Client: How does a small protein grip a surface where nonpolar side chains lie among charged and polar ones, all costly to strip of water? That is the problem at this site on SecB, the protein-export chaperone from Vibrio.

The target sequence is: MWEEQALRIKDINYPKLYVELNSSYDGDSEVVSTIAIQTAKSDLDESDNTVGVKMRAQFGFNHSESPESVQSDVPFWLEAQVEVVFEVSEENKTSIQEIDEWLENNSPRIVYPYLREAVHSLAAKSGLEDLTLPLLKL

The starting 90-residue minibinder is: QLEIYISVFFWDGNKLSENREILGIEDENGEILLSVDARLRFRDGKLEIKISLSDEDEDREIEVTKDVDEDITKEEIQEIVDELLEELQQ

Backbone model:
């Protein structure tokens, strides 16, 4: 028997899907690779009882200067963003505290697979078929 | 040579309730040289920040709560994060 969840997925969006091979990369340099994975969540929007969770993965971005700059000496650059909007059921009378705890405990494992698939799909289209996001202990 | 920058990530362009960043720096063999786990939560005029940094030798952590203006900008939050990262890497 399935339990009724206090939150359900309303929308899944991909605000950014980017991959670019670095044509100037010659393969002779030993490269330190940077991988960044971010997550953010919104407050409850009481007008429609929704909360949002957004995740981003970046490969080859230069986190020593700015979030938009890329490393020059890497074989590729990749960014994927996923947004999931959850709807909170009013019939269950879930408190704000309970929503926060549920999102903290459950949303990473719900959202991360979408991000992981997006990265894999982008990479595969560019011939980077071995690229997978790590299994995060969230 | 390796510097760390944690980028603050906004929901819906202008609003942040909670942010987490996991940053890994790997060598050419795929071994982790440095990892960072930073959590930011903004609620009721308070900004809570927890940053954990791990390398081969040690783990370090800093956790602070600051009273901030409800209109605090991304740039102001970034300055706070940069200061904490500098302290953590001493």
């Amino acid at each position: 028997m399935w339990e009724e969840q206090a939150l359900r997925i309303k929308d899944i969006n991909y605000p950014k899907l980017y991959v670019e091979l670095n044509s100037s990369y010659d393969g002779d340099s030993e490269v330190v690779s940077t991988i960044a994975i971010q997550t953010a969540k919104s407050d409850l929007d009481e007008s429609d009882n929704t909360v949002g969770v957004k995740m981003r993965a970046q490969f080859g971005f230069n986190h020593s200067e700015s979030p938009e700059s890329v490393q020059s000496d890497v074989p590729f650059w990749l960014e994927a963003q996923v947004e999931v909007v959850f709807e909170v059921s009013e019939e269950n009378k879930t408190s704000i505290q309970e929503i926060d705890e549920w999102l903290e405990n459950n949303s990473p494992r719900i959202v991360y697979p979408y991000l992981r698939e997006a990265v894999h799909s982008l990479a595969a289209k560019s011939g980077l078929e071995d690229l997978t996001l790590p299994l995060l202990k969230l | 040579q390796l510097e760390i920058y944690i980028s603050v990530f906004f929901w819906d362009g202008n609003k942040l309730s909670e942010n987490r960043e996991i940053l890994g720096i790997e060598d050419e063999n795929g071994e982790i040289l440095l990892s960072v786990d930073a959590r930011l939560r903004f609620r009721d005029g308070k900004l809570e920040i927890k940053i954990s940094l791990s390398d081969e030798d040690e783990d370090r952590e800093i956790e602070v709560t600051k009273d901030v203006d409800e209109d605090i900008t991304k740039e102001e939050i970034q300055e706070i994060v940069d200061e904490l990262l500098e302290e953590l890497q001493q």

Consultant: It has to replace the lost water with suitable partners. All structures and binding effects here are computed, with none measured. Each candidate changes the binder and is compared with the reference, the best design so far.

Client: What does p.Glu26Phe do in the binder's first strand?

Consultant: The predicted effect is positive, so this becomes the reference. Glu26 only grazes target Val31 and Ser33, whereas Phe26 rests against target Ile35 and pairs its backbone with Ser33. A nonpolar ring plausibly suits isoleucine and steadies the strand pairing.

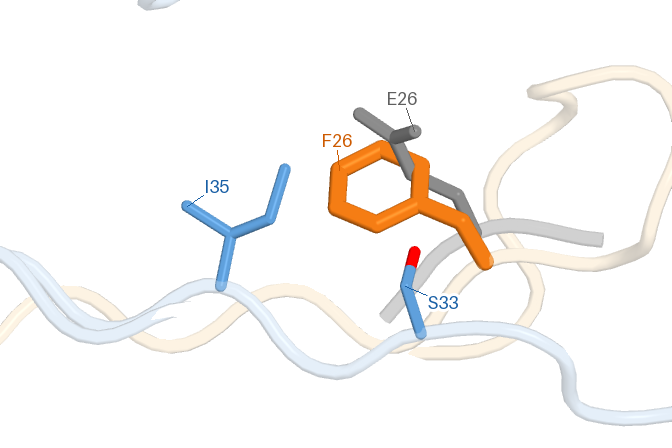
The p.Glu26Phe site, with the old side chain gray, the new one orange, and target Ser33 and Ile35 blue. In every panel, a dashed line is a polar contact in that particular model; only those that persist from model to model count as bonds in the text.

Client: What about p.Ser7Glu and p.Trp11Pro in the loop, with p.Glu18Ser and p.Ile25Val in the first strand?

Consultant: This candidate is expected to be a stronger binder, and all four carry forward. Glu7 turns a hydrogen bond with target Arg56 into a salt bridge. Pro11 gives up tryptophan's contacts around target Lys54 and Glu83, lying along Ala40 to Ser42. Ser18 loses a salt bridge to target Lys41 but removes a negative charge near Glu104. Val25 remains peripheral. No single change can take the credit.

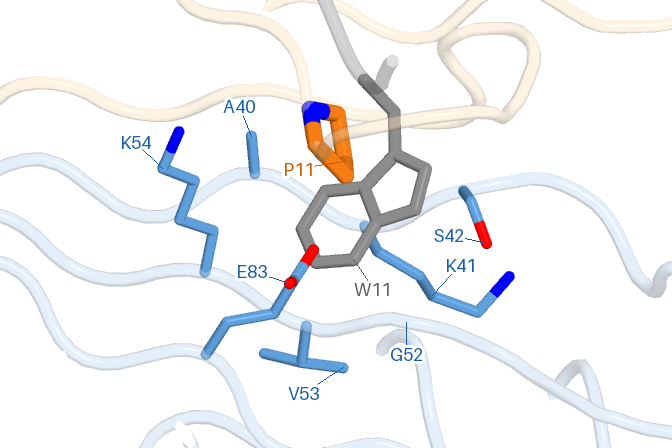
The p.Trp11Pro site with target Ala40 to Ser42, Gly52 to Lys54, and Glu83.

Client: And reversing a loop charge with p.Glu7Lys?

Consultant: Predicted binding is about the same, so Glu7 stays. Lysine trades the salt bridge with target Arg56 for one with Glu68 and keeps the backbone bond to Gln38. Either charge apparently finds a partner.

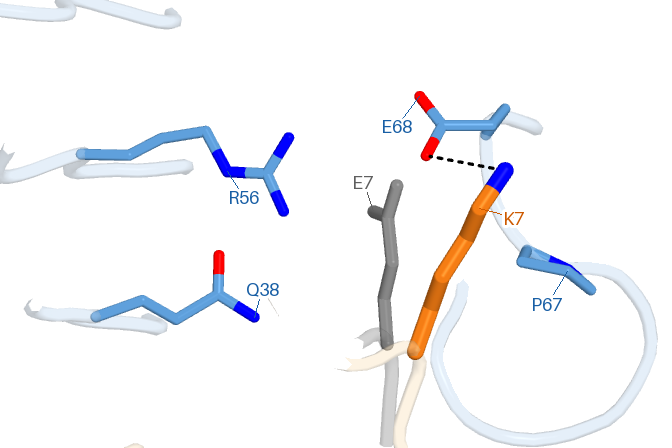
The p.Glu7Lys site with target Gln38, Arg56, Pro67 and Glu68.

Client: How does p.Ile22Gly fare in the first strand?

Consultant: It is predicted to weaken binding sharply and is dropped. Ile22 pairs its backbone with target Ile37, but with glycine no reliable bound arrangement emerges. Glycine's flexibility may undermine the strand here.

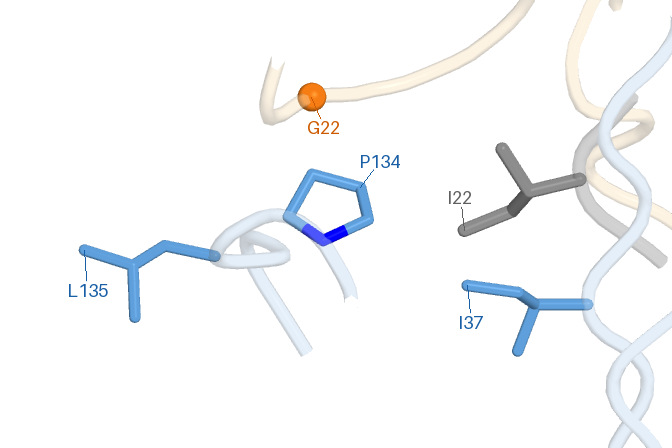
The p.Ile22Gly variant laid onto the earlier pose, with target Ile37, Pro134 and Leu135.

Client: Suppose we combine p.Lys15Asn in the loop with p.Ser18Asp, p.Arg20Tyr and p.Arg43His in the strands?

Consultant: That is computed to be highly unfavorable, and the reference stands. Binder positions 15, 18 and 20 normally pair with the backbone of target Asp43, Lys41 and Thr39, while binder Arg43 bridges to Glu101. The candidate has no dependable placement. Removing positive charges and adding aspartate near target Glu104 could cause repulsion, but the causes cannot be separated.

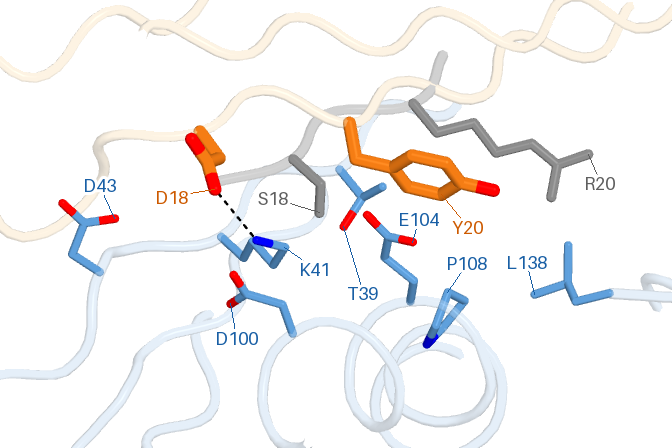
The p.Ser18Asp and p.Arg20Tyr sites, with target residues including Thr39, Lys41, Asp100 and Glu104.

Client: What happens with p.Phe9Leu in the loop?

Consultant: It is expected to enhance affinity and joins the reference. Leucine keeps phenylalanine's contacts with target Gln38, Ala40, Lys54 and Arg56, and neighboring binder Phe10 gains a backbone hydrogen bond to Lys54. Perhaps the smaller side chain lets the loop settle better.

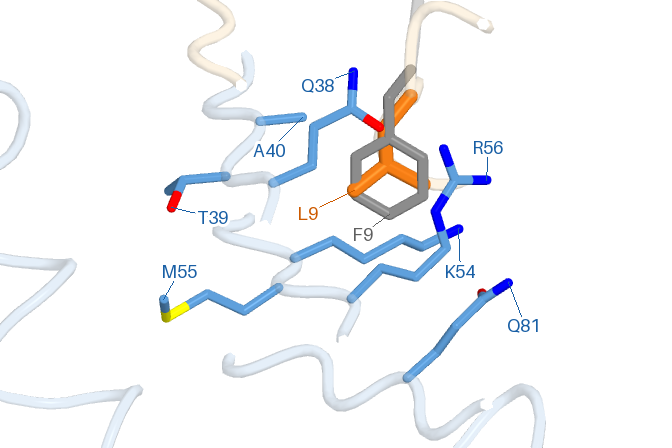
The p.Phe9Leu site, with target residues including Gln38, Ala40, Lys54 and Arg56.

Client: And p.Glu28Tyr, just past the first strand?

Consultant: This is expected to be a much weaker binder, so it is set aside. The backbone pairing with target Val31 survives, but contact with Glu30 goes, the binder shifts, and its Ser17 no longer leans on target Lys41. The ring may fit poorly here, although the contacts hardly explain so large a loss.

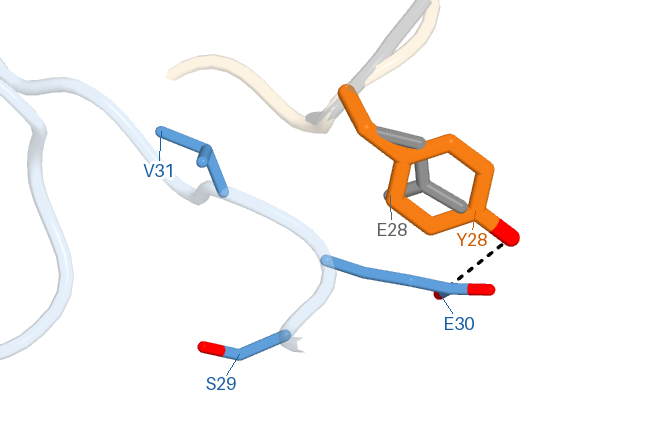
The p.Glu28Tyr site with target Ser29, Glu30 and Val31.

Client: How about p.Pro11Gln and p.Asp27Trp in loops, plus p.Ile22Leu and p.Gly24Gln in the first strand?

Consultant: The predicted effect is strongly negative, and none is kept. Gln11 hydrogen-bonds to target Glu83, Trp27 reaches Glu30 and Val32, and both strand positions keep their pairing. However, binder Phe10 and Asp12 lose their bonds to target Lys54, and Asp12 also loses its backbone bond to Glu83. A rearranged loop may be responsible, though no change is isolated.

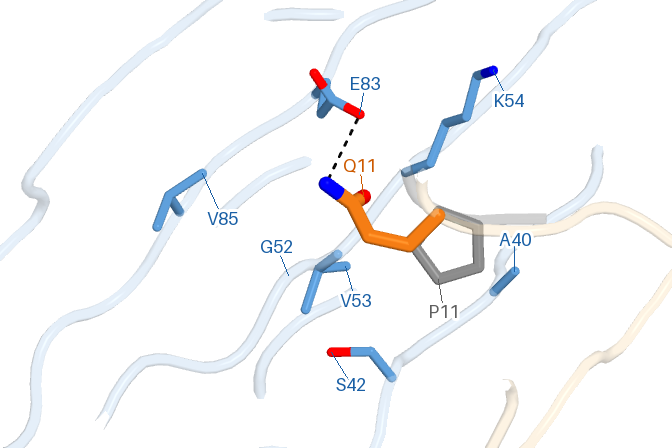
The p.Pro11Gln site, with target residues including Ser42, Lys54 and Glu83.

Client: What of p.Leu2Ile and p.Glu28Lys in loops, with p.Glu21Met and p.Gly24Phe in the first strand?

Consultant: Together they are predicted to strengthen binding, making a new reference. Ile2 brushes target Val32 instead of Ser64. Met21 still lies against target Gln38, Phe24 still pairs with Ile35, and Lys28 keeps its contacts with Glu30 and Val31. Binder Leu9 and Asn14 gain hydrogen bonds to target Gln38 and Leu44, respectively. Lysine beside an acid and a stiffer strand could both help, but their shares are unknown.

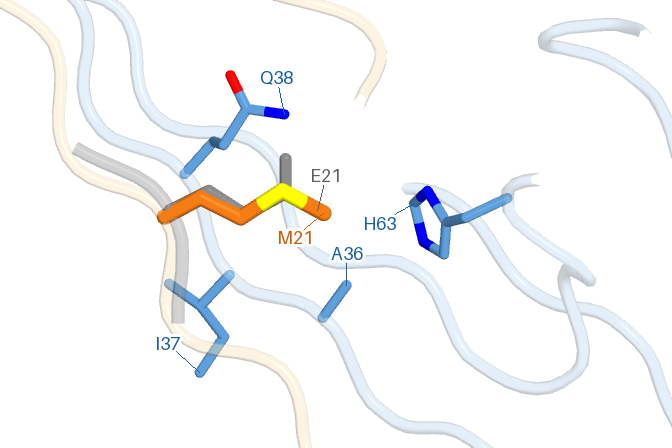
The p.Glu21Met site with target Ala36, Ile37, Gln38 and His63.

Client: Does p.Leu40Ile in the second strand matter?

Consultant: The predicted effect is neutral, and Leu40 stays. Neither side chain has a lasting contact with the target.

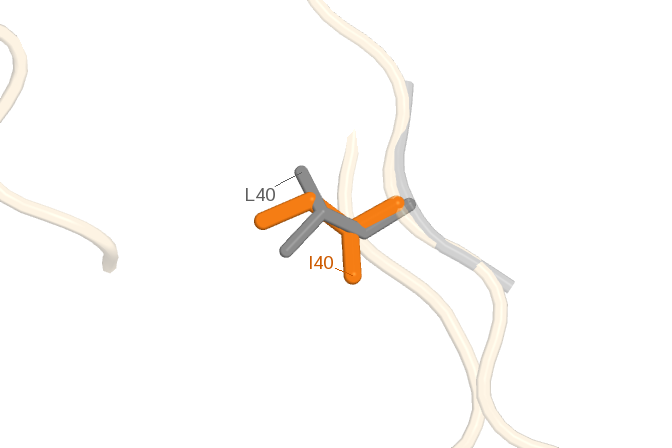
The p.Leu40Ile site, with no target residue near enough to draw.

Client: And p.Lys74Glu in the binder's helix?

Consultant: Expected affinity barely moves, so the reference holds. Both residues lie outside the interface, which probably makes the charge unimportant.

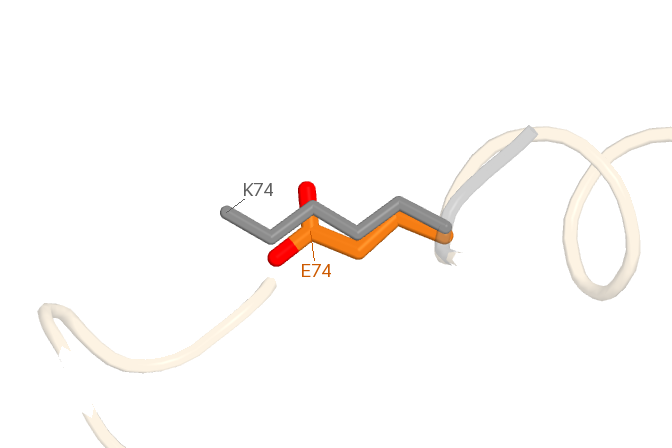
The p.Lys74Glu site, with no target residue within drawing range.

Client: What follows from p.Leu16Gln and p.Asp27Arg in loops, with p.Leu23Ile and p.Phe24Leu in the first strand?

Consultant: They are expected to reduce affinity greatly and are discarded. Gln16 loosens leucine's contact with target Ala40, and Ile23 loses Ala36 while keeping His63. Leu24 stays paired and Arg27 remains marginal. Binder Leu9 also loses its hold on target Arg56 and its bond to Gln38, and binder Asp12 its bridge to Lys54. Poorer nonpolar packing may contribute, but no one change can be blamed.

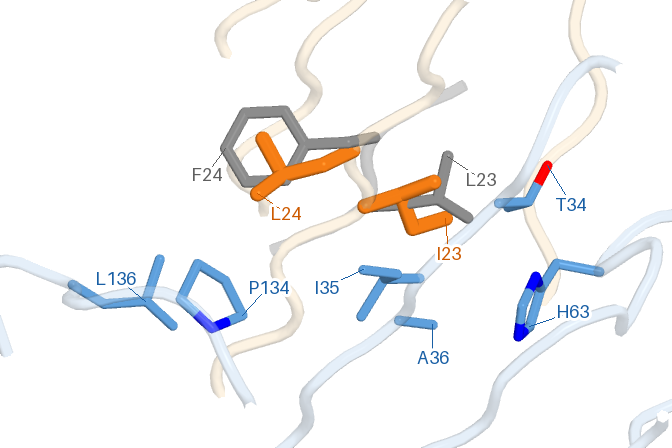
The p.Leu23Ile and p.Phe24Leu sites, with target residues including Ile35, Ala36 and His63.

Client: What about p.Phe42Leu in the second strand?

Consultant: It is computed to make little difference and is not adopted. Neither residue steadily touches the target.

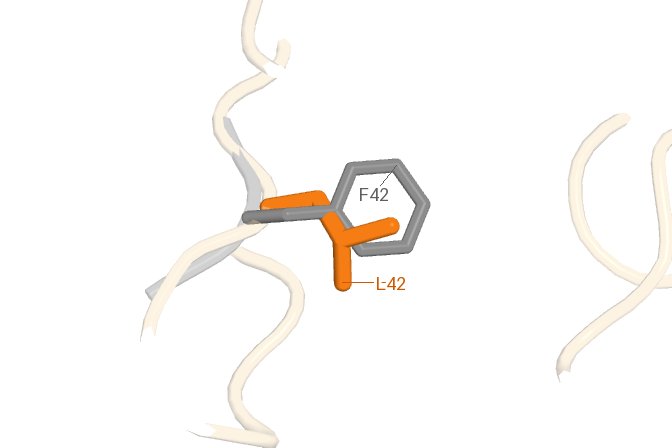
The p.Phe42Leu site, with no target residue close enough to show.

Client: And p.Ile6Thr and p.Phe10Tyr in the loop, with p.Phe24Gln and p.Arg43Asn in the strands?

Consultant: Predicted binding stays level, so the reference remains. Thr6 still skims target Gln38, while Tyr10 and Gln24 keep their backbone bonds to Lys54 and Ile35. Asn43 gives up a faint contact with target Glu101, which binder Arg41 now bridges. Backbone contacts can survive quite different side chains, which may explain the tolerance.

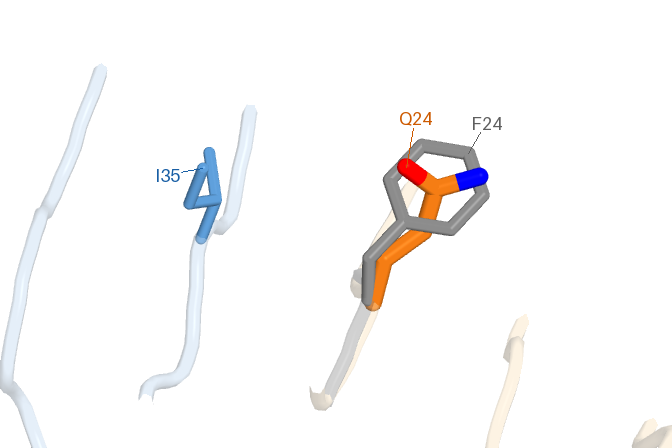
The p.Phe24Gln site with target Ile35.

Client: How does the first strand take p.Ile22Lys?

Consultant: No real change in affinity is expected, and Ile22 stays. Lysine preserves the pairing with target Ile37, suggesting that this position needs strand support more than a nonpolar side chain.

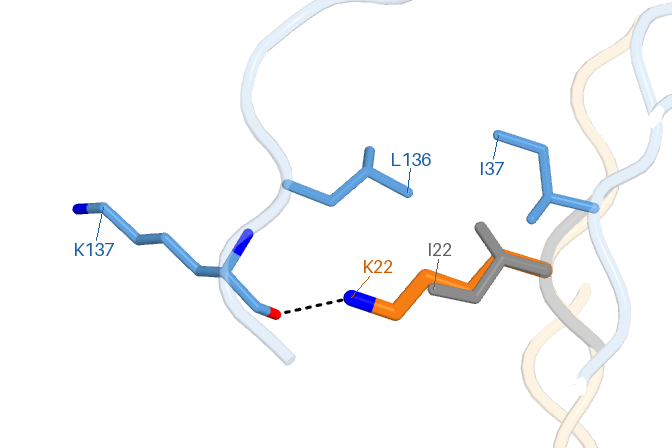
The p.Ile22Lys site with target Ile37, Leu136 and Lys137.

Client: What does p.Glu7His do in the loop?

Consultant: Its predicted effect is negligible, so it is not kept. Histidine loses the salt bridge to target Arg56, retains backbone bonds to Gln38 and Arg56, and touches His63, which binder Tyr5 and Leu23 release. The salt bridge again looks dispensable.

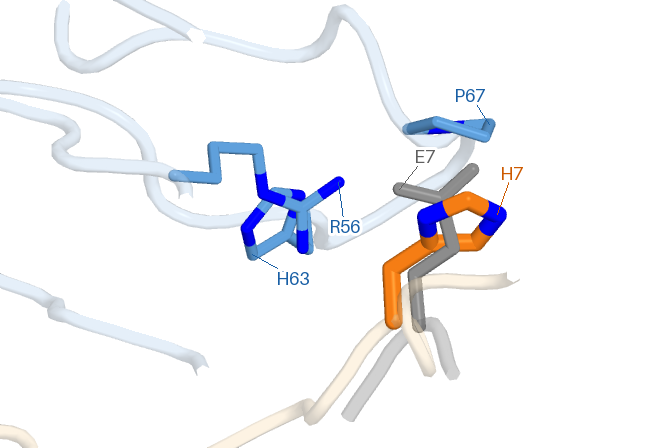
The p.Glu7His site with target Arg56, His63 and Pro67.

Client: And p.Ile22Leu alone in the first strand?

Consultant: It is expected to bind about as well as the reference, which stands. Pairing with target Ile37 persists, so this change by itself probably does not explain the earlier loss in combination.

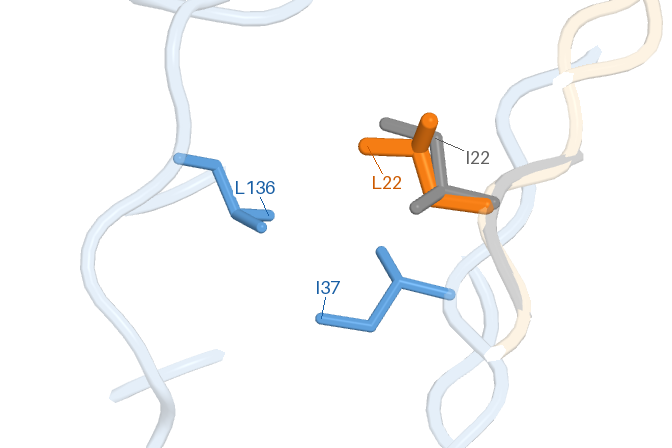
The p.Ile22Leu site with target Ile37 and Leu136.

Client: What about p.Ile2Val near the binder's N-terminus?

Consultant: The computed effect is neutral, and Ile2 remains. Valine drops a glancing contact with target Val32 that seems to contribute little.

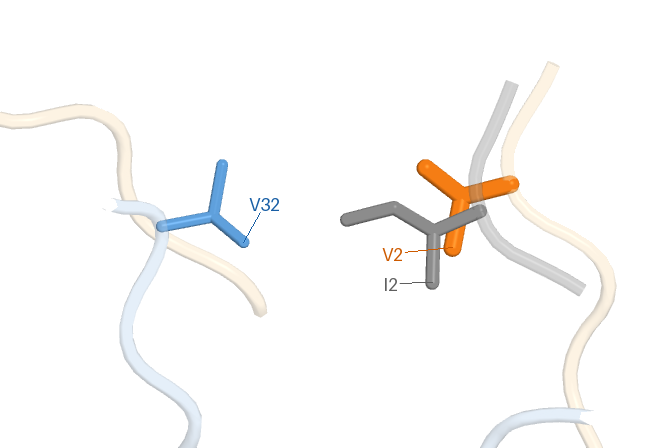
The p.Ile2Val site with target Val32.

Client: Which design comes out best?

Consultant: The current reference, which is predicted to bind far better than the start, with a confidently modelled interface. It carries p.Leu2Ile, p.Ser7Glu, p.Phe9Leu, p.Trp11Pro, p.Glu18Ser, p.Glu21Met, p.Gly24Phe, p.Ile25Val, p.Glu26Phe and p.Glu28Lys.

Its sequence is: QIEIYIEVLFPDGNKLSSNRMILFVFDKNGEILLSVDARLRFRDGKLEIKISLSDEDEDREIEVTKDVDEDITKEEIQEIVDELLEELQQ

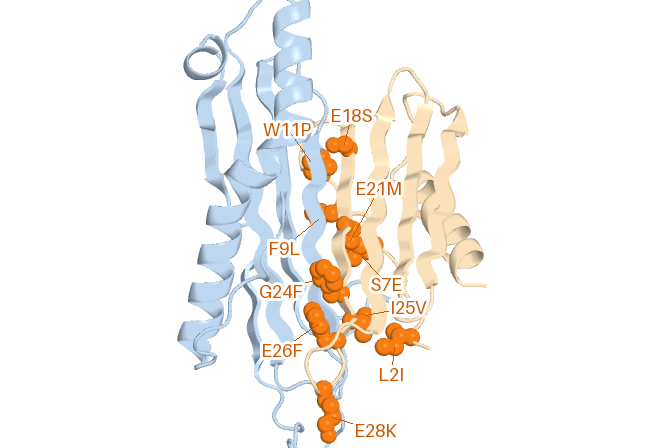
The whole final complex, with the target pale blue, the binder pale orange, and side chains that differ from the start as orange spheres.

Client: So what does this target want from a binder?

Consultant: The predictions favor continuous backbone pairing of binder residues 15 to 28 along target Val31 to Asp43, plus a loop whose Leu9, Phe10 and Asp12 engage target Lys54. The clearest individual preferences are phenylalanine at binder position 26, against target Ile35, and leucine at 9. Evidence from combined changes also favors Pro11, an uncharged residue at 18 near target Glu104, and leucines at 16 and 23 against target Ala40 and Ala36. Binder positions 7 and 22 accept varied side chains, apparently because their backbone bonds matter most. The predictions argue against glycine at 22, tyrosine at 28 and, more tentatively, changes that add negative charge near target Glu104 or pull the loop off Lys54.